An antibody Fv against a Sphingomonas immunity protein, one mutation at a time

Our starting design was an antibody Fv that sat with loops from both chains against a largely acidic stretch of strands and loops on its target, immunity protein 8 of a Sphingomonas polymorphic toxin system. Every structure and binding effect you will meet here was predicted by a model, and none is an experimental finding.

The target sequence, possibly one domain of the protein, was: MQAELRSLFSSDVDDLRSHAPGEAFCVTLRALIGPSGLPGEESFDFEVCSPDWLAAEVERDVLVSGRFHLFMARFDYEAVERYVAKRVAQATGTDWAEVAAKLARWSRWEFED

The starting design was: VH: EVQLVESGGGLIQPGGSLRLSCAASGLLISDYHMSWVRQAPGKGLEWVSVIGVPGTTKYADSVKGRFTISRDNSKNTLYLQMNSLRAEDTAVYYCAREENNRLSWGQGTLVTVSS VL: DIQMTQSPSSLSASVGDRVTITCQASQDIHRWLNWYQQKPGKAPKLLIYDASSLHTGVPSRFSGSGSGTDFTFTISSLQPEDIATYYCQQTFRYPYTFGQGTRLEIK

The two are predicted to dock like this:
């Protein structure tokens, strides 16, 4: 069983390809990923953030978990898309639970405990 | 036109069992996450259960171990098997389709658990 | 589980008033929050999804804002048909919990 990316989007940003935020950004993304050749998908969420955003968050909250974050200096949607595509291509298993568990290593799976 | 029609509600004694059905038309339930949400008379909404398209399930803690969500794709019907019913399970039970976590609701079926 | 707390539990307002309802999550849910309207005897109806996006066919007097833990739902000019109970729902993590509801009445 192989994972397939169905869509990648943000409710905050209408057009991710043209999105050009300032130096401090954190964009929440949702990946809809399902089993290749079968209908359906589940959500896998992550944030794409700048180091400048993180510096401000750590100063405010003292400690910030890095889990489910990708960091880049300038928002580049195509680089994000390539990363997600690579992780999706690597997610294989005997059933969907195994595939989803592999995806959950880098993203927040909606069904995780 | 998309419709979700719940059935199987009624009066049952505590400790009893019921199976709710949700017949779908205008959509294939095999293509969507499907949920049950309940509302006790005069009270707020309480999420009960979901079944994902690949088949992953989740339950509210208040029903875990007693309720089972399932679907029969050949009948385009969602089910909720409710066992060991308690008075606090008394509610209108809504079937809902999820699309990107957005709910579209049926009209509900009333379950009354009373001695 | 993520607890959702709505304020106020009930309110009365006059036609034309600006109405504000708040919802607070017990942890950061980013923007994964929906608002539903339920009229007496009816099933709930989606108004706002993902904190601020207006659902198709919903009048523009309805709006939502917020992120993280604090969210606001606004009716810019109250209409008689807006009498209902309003619920927030977080969609960040199962179970997708609801606020306790806000009953809105016309004075």
């Amino acid at each position: 069983m192989q994972a397939e990316l169905r869509s990648l989007f943000s409710s905050d940003v209408d057009d991710l390809r043209s999105h050009a935020p300032g130096e401090a950004f954190c964009v929440t993304l949702r990946a809809l990923i399902g089993p290749s050749g079968l209908p359906g998908e589940e959500s896998f969420d992550f944030e794409v953030c700048s180091p400048d955003w993180l510096a401000a968050e750590v100063e405010r909250d003292v400690l910030v978990s890095g889990r489910f974050h990708l960091f880049m200096a300038r928002f580049d949607y195509e680089a994000v898309e390539r990363y997600v595509a690579k992780r999706v291509a690597q997610a294989t298993g005997t059933d969907w639970a195994e595939v989803a568990a592999k995806l959950a290593r880098w993203s927040r799976w909606e069904f995780e405990d | 036109e998309v419709q979700l029609v719940e059935s199987g509600g009624g009066l049952i004694q505590p400790g009893g069992s019921l199976r709710l059905s949700c017949a779908a038309s205008g959509l294939l339930i095999s293509d969507y996450h499907m949920s049950w949400v309940r509302q006790a008379p005069g009270k707020g909404l309480e999420w009960v259960s979901v079944i994902g398209v690949p088949g992953t399930t989740k339950y509210a803690d208040s029903v875990k171990g007693r309720f089972t969500i399932s679907r029969d794709n050949s009948k385009n019907t969602l089910y909720l098997q409710m066992n060991s019913l308690r008075a606090e399970d008394t509610a209108v039970y809504y079937c809902a389709r999820e699309e990107n976590n957005r709910l579209s609701w049926g009209q509900g079926t009333l379950v009354t658990v009373s001695s | 589980d993520i607890q959702m707390t709505q304020s106020p539990s009930s309110l009365s307002a006059s036609v034309g008033d600006r109405v504000t309802i708040t919802c607070q999550a017990s942890q950061d849910i980013h923007r994964w929050l929906n608002w539903y309207q339920q009229k007496p005897g009816k099933a709930p109806k989606l108004l706002i999804y993902d904190a601020s996006s207006l659902h198709t066919g919903v009048p523009s007097r309805f709006s939502g804002s917020g992120s993280g833990t604090d969210f606001t739902f606004t009716i810019s000019s109250l209409q008689p048909e807006d009498i209902a109970t309003y619920y927030c729902q977080q969609t960040f993590r199962y179970p997708y919990t609801f606020g306790q509801g806000t009953r809105l009445e016309i004075k």

Numbering runs sequentially along each chain rather than following an antibody scheme. Heavy-chain H33, V50, T56 and K58 gathered around the target's F111, while heavy-chain P54 rested against the target's E42 and W96. Light-chain Y94 also reached the target's F111, and light-chain R31, W32 and F92 met the target around D12, R30 and R108, respectively. Each mutant was made from the best design so far, which I will call the parent, and compared with it.

We began with heavy-chain P54K, which ranked worse. The proline, in CDR-H2, had touched the target's E42 and W96. A lysine might have paired with that glutamate, but the mutant could not be placed on the target with confidence. Perhaps a long, charged side chain was a poor substitute for a compact ring beside tryptophan. The parent stayed.

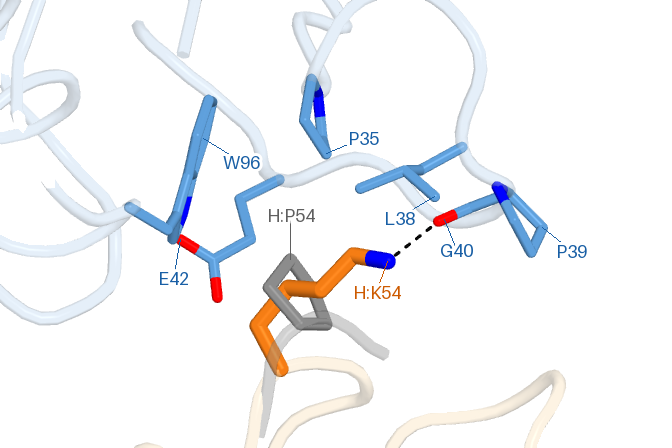
Heavy-chain P54K is shown near the target's E42 and W96, with the old side chain gray, the new one orange and target residues blue. Throughout, dashed lines are the polar contacts of just the one model drawn; the description keeps to bonds found in a majority of the models.

Heavy-chain K58P, further along the same loop, was predicted to be harmful. The lysine had lain against the target's F111, hydrogen-bonded to its backbone and formed a salt bridge with the target's D113. Proline offers neither the reach nor the charge, and it constrains the backbone too. With no reliable binding geometry for the mutant, we could not tell which mattered most. Lysine remained.

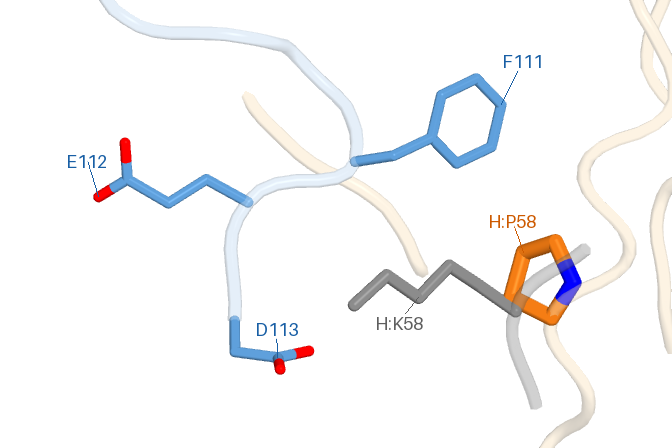
Heavy-chain K58P is shown with the target's F111, E112 and D113.

Light-chain Y94D, in CDR-L3, was predicted to bind far worse. The tyrosine had hydrogen-bonded to the target's E110 and covered both E110 and F111. Aspartate removed the ring and brought a negative charge toward an acidic loop, a plausible double penalty, although the model settled on no dependable complex in which to check it. We kept the tyrosine.

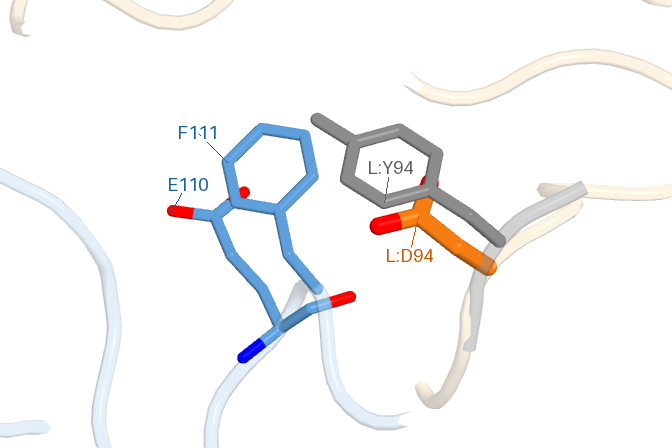
Light-chain Y94D is shown with the target's E110 and F111.

In that same loop, light-chain F92E ranked about level with the parent. The phenylalanine had leaned on the target's R108 and hydrogen-bonded to it through its own backbone. Glutamate preserved that bond and added a salt bridge to R108, but it also came close to the target's D45, a like charge. Elsewhere the light chain gained some contact, while heavy-chain K58 lost its hydrogen bond. The gains and costs may have cancelled, and the mutation was not carried forward.

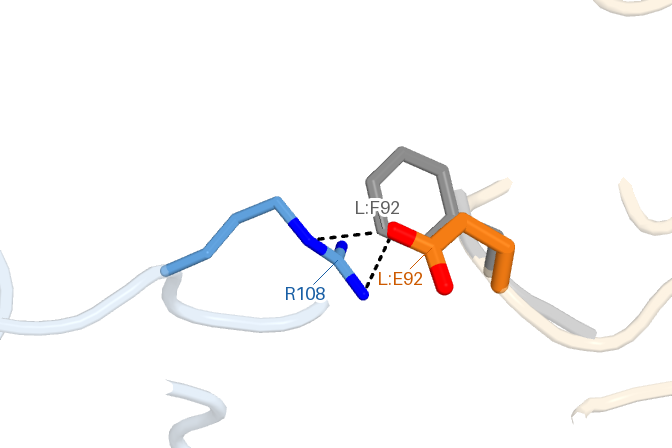
Light-chain F92E is shown beside the target's R108.

Light-chain S53T, in CDR-L2, was predicted to be harmless, with no gain either. The serine had only grazed the target's S11, and the threonine made no consistent contact. Light-chain H30 also eased away from the target's E47. A position so near the rim probably had little to give or lose, and the parent stood.

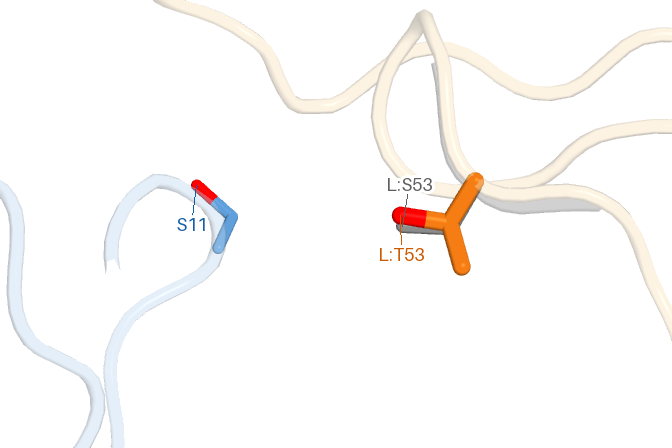
Light-chain S53T is shown near the target's S11.

With light-chain R31M, in CDR-L1, the ranking hardly moved. The arginine had formed a salt bridge with the target's D12. Methionine gave up the charge but stayed against D12 and also reached the target's T28. Either the bridge was worth little, as is common for exposed ones, or the extra contact made up for it. Arginine stayed in place.

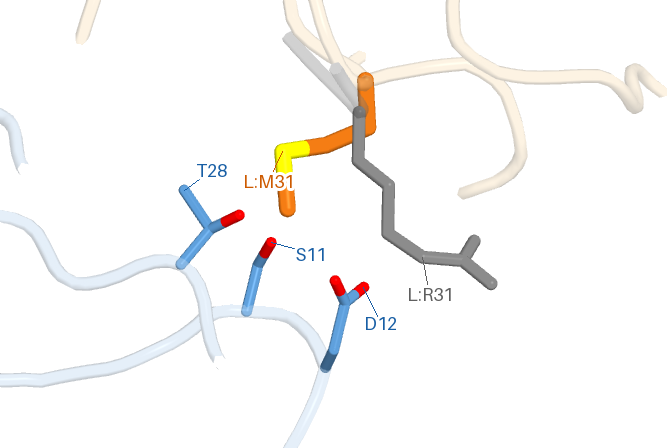
Light-chain R31M is shown with the target's S11, D12 and T28.

Back in CDR-H2, heavy-chain V50F was predicted to bind worse. The valine had been one of the residues surrounding the target's F111. Two aromatic rings can pair well, but they need space, and this mutant's placement on the target was uncertain. My inference is that the larger side chain crowded the room F111 needed. We retained valine.

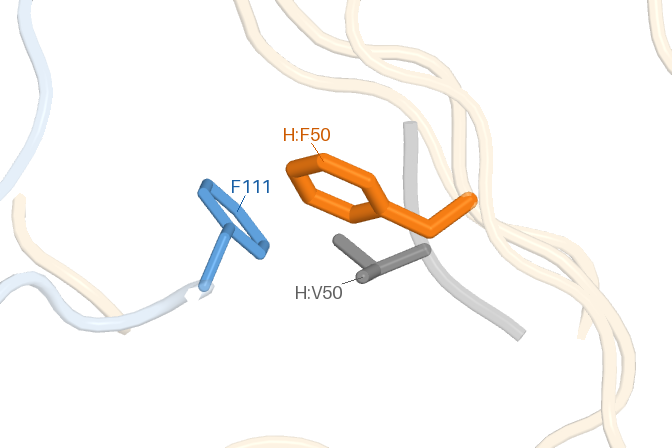
Heavy-chain V50F is shown beside the target's F111.

Heavy-chain P54T ranked better. Like proline, threonine touched the target's W96, and it also made a hydrogen bond to the target's E42, which proline could not. Meanwhile heavy-chain T56 lost its own bond to E42, and heavy-chain V50 lost contact with the target's F111. So this was an exchange of interactions, and perhaps a small, uncharged side chain with a freer backbone let the loop settle more comfortably. This mutant became the parent.

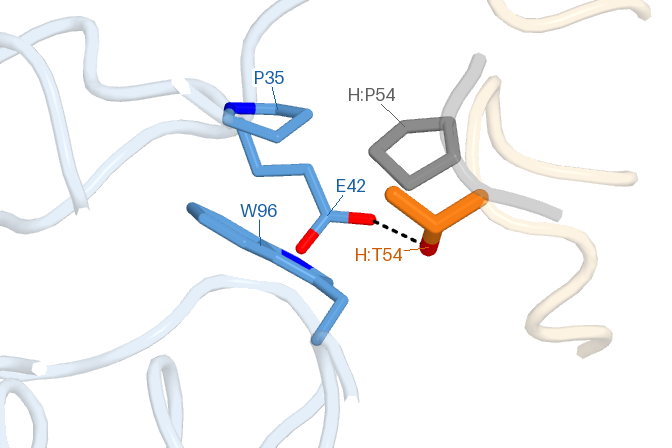
Heavy-chain P54T is shown with the target's P35, E42 and W96.

At the same position, heavy-chain T54F was predicted to bind far better. The threonine's hydrogen bond to the target's E42 disappeared, but the phenylalanine spread across the target's P35, G40, E41, E42 and W96. Notice what that patch offered: a proline ring, a glycine that leaves the backbone accessible, the carbon stems of glutamates and a tryptophan. Covering those surfaces with a broad, flat ring was apparently worth much more than the hydrogen bond. F54 was carried forward.

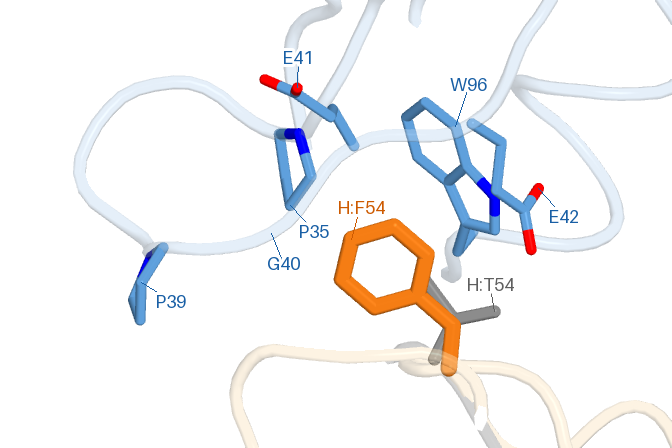
Heavy-chain T54F is shown with the target's P35, G40, E41, E42 and W96.

On this new parent, heavy-chain T56I was predicted to be neutral. The threonine had been in contact with the target's F111, and isoleucine kept that contact while extending to the target's W109. Touching more of the target brought no clear benefit, which suggested that extra nonpolar bulk was not what this position needed. The parent was unchanged.

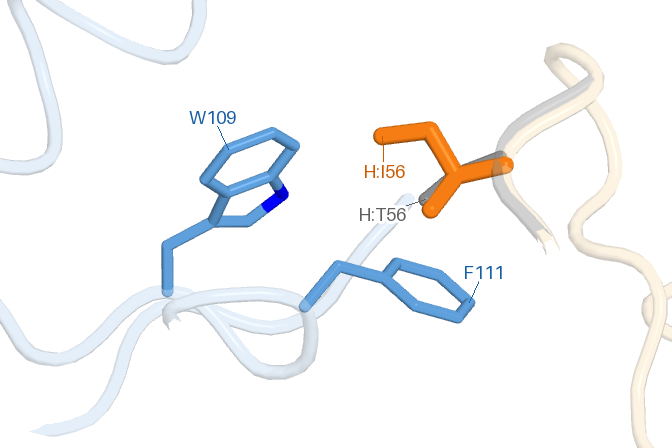
Heavy-chain T56I is shown with the target's W109 and F111.

Heavy-chain G52S, also in CDR-H2, ranked worse. The glycine had just brushed the target's F111, whereas serine sat against it and hydrogen-bonded to the target's E42. Heavy-chain H33 and V50 gained contacts as well, although light-chain R31 lost one with the target's S11. These contacts did not explain the result. Glycine allows backbone shapes that other residues find costly, and the loop may have depended on that. We kept it.

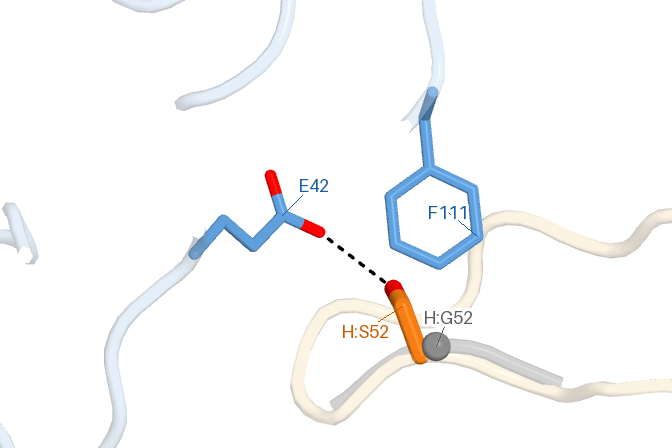
Heavy-chain G52S is shown with the target's E42 and F111.

In CDR-H3, heavy-chain N100Y ranked much the same as the parent. By then the asparagine was only skimming the target's R30, L32 and E41. Tyrosine rested on L32 and hydrogen-bonded to E41. Elsewhere, light-chain R93 met the target's R108, and heavy-chain V53 came away from the target's G40. The larger residue may have traded one fit for another of similar value, and it was not adopted.

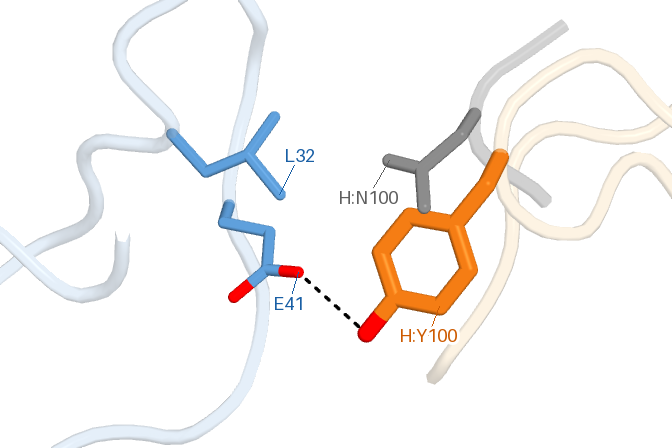
Heavy-chain N100Y is shown with the target's L32 and E41.

Heavy-chain F54I was predicted to be harmful. Isoleucine touched the very same target residues as phenylalanine: P35, G40, E41, E42 and W96. Heavy-chain V50 and T56 regained earlier contacts, while heavy-chain K58 lost its hydrogen bond to the backbone of the target's F111. Reaching the same neighbours evidently did not mean fitting them equally well, and a branched side chain probably covered the patch less closely than a flat ring. Phenylalanine stayed.

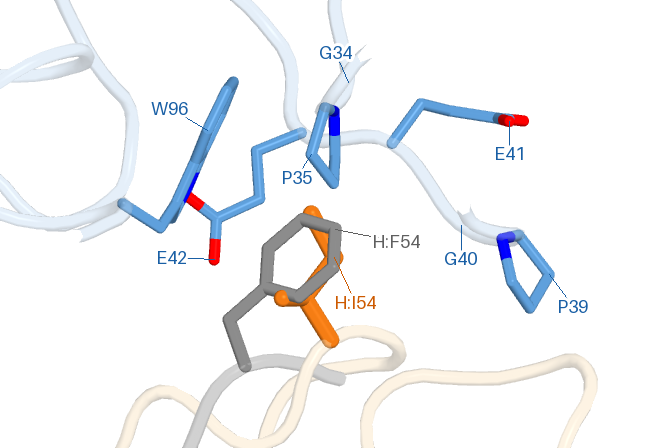
Heavy-chain F54I is shown with the target's P35, G40, E41, E42 and W96.

Heavy-chain T56S was predicted to be helpful. Serine touched the target's F111 just as threonine had, so the visible differences lay elsewhere. Heavy-chain V50 returned to F111, and heavy-chain K58 moved its hydrogen bond from the backbone of the target's F111 to that of E112. Light-chain H30 switched its hydrogen bond from the target's E47 to D12, and heavy-chain V53 left the target's G40. Removing a methyl group may have let the Fv seat itself a little differently, which the bulkier threonine and isoleucine did not encourage. This mutant became the parent.

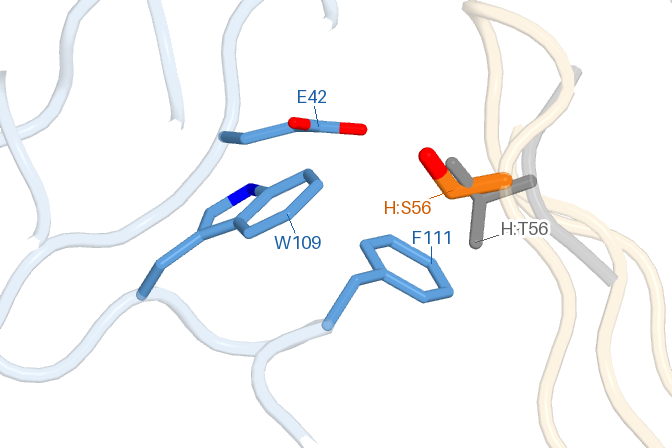
Heavy-chain T56S is shown with the target's E42, W109 and F111.

Light-chain R31K made no appreciable difference to the ranking. In this parent the arginine had only glancing contact with the target's S11 and D12, and lysine had a similarly faint contact with S11 alone. Together with the methionine result, that suggested a tolerant position at the edge of the interface. Arginine was retained.

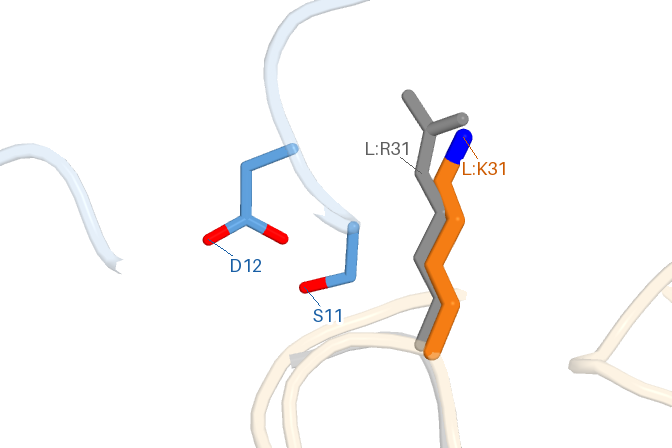
Light-chain R31K is shown near the target's S11 and D12.

The best design overall therefore differed from the start by just heavy-chain P54F, reached by way of threonine, and heavy-chain T56S. It ranked far better than the starting design, and its interface was predicted with confidence.

Its sequence was: VH: EVQLVESGGGLIQPGGSLRLSCAASGLLISDYHMSWVRQAPGKGLEWVSVIGVFGSTKYADSVKGRFTISRDNSKNTLYLQMNSLRAEDTAVYYCAREENNRLSWGQGTLVTVSS VL: DIQMTQSPSSLSASVGDRVTITCQASQDIHRWLNWYQQKPGKAPKLLIYDASSLHTGVPSRFSGSGSGTDFTFTISSLQPEDIATYYCQQTFRYPYTFGQGTRLEIK

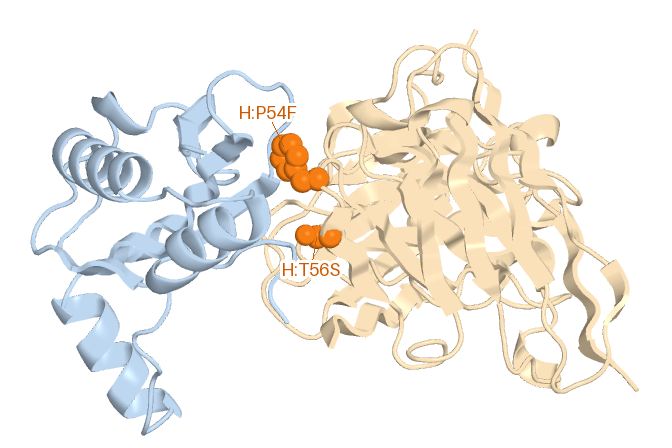
The whole final complex is shown with the target pale blue, the binder pale orange and the side chains that differ from the start as orange spheres.

So what did this target want from a binder? Above all, the predictions favored an aromatic ring at heavy-chain 54, laid over the target's P35, G40 to E42 and W96. Around the target's F111, they favored a compact valine at heavy-chain 50, glycine at 52, a small serine at 56 and a long lysine at 58 able to reach the target's backbone, together with tyrosine at light-chain 94. Heavy-chain H33 and light-chain H30, W32 and R93 completed the modelled interface, but were never mutated. Light-chain 31, 53 and 92 and heavy-chain 100 tolerated the substitutions tried, without gain.

The predictions argued against lysine at heavy-chain 54 or trading its ring for isoleucine, against enlarging heavy-chain 50 or 52, and against proline at heavy-chain 58. They argued most strongly against aspartate at light-chain 94, next to the target's E110. On this surface they favored a close fit of shape, and an added hydrogen bond or salt bridge was no guarantee of a better design.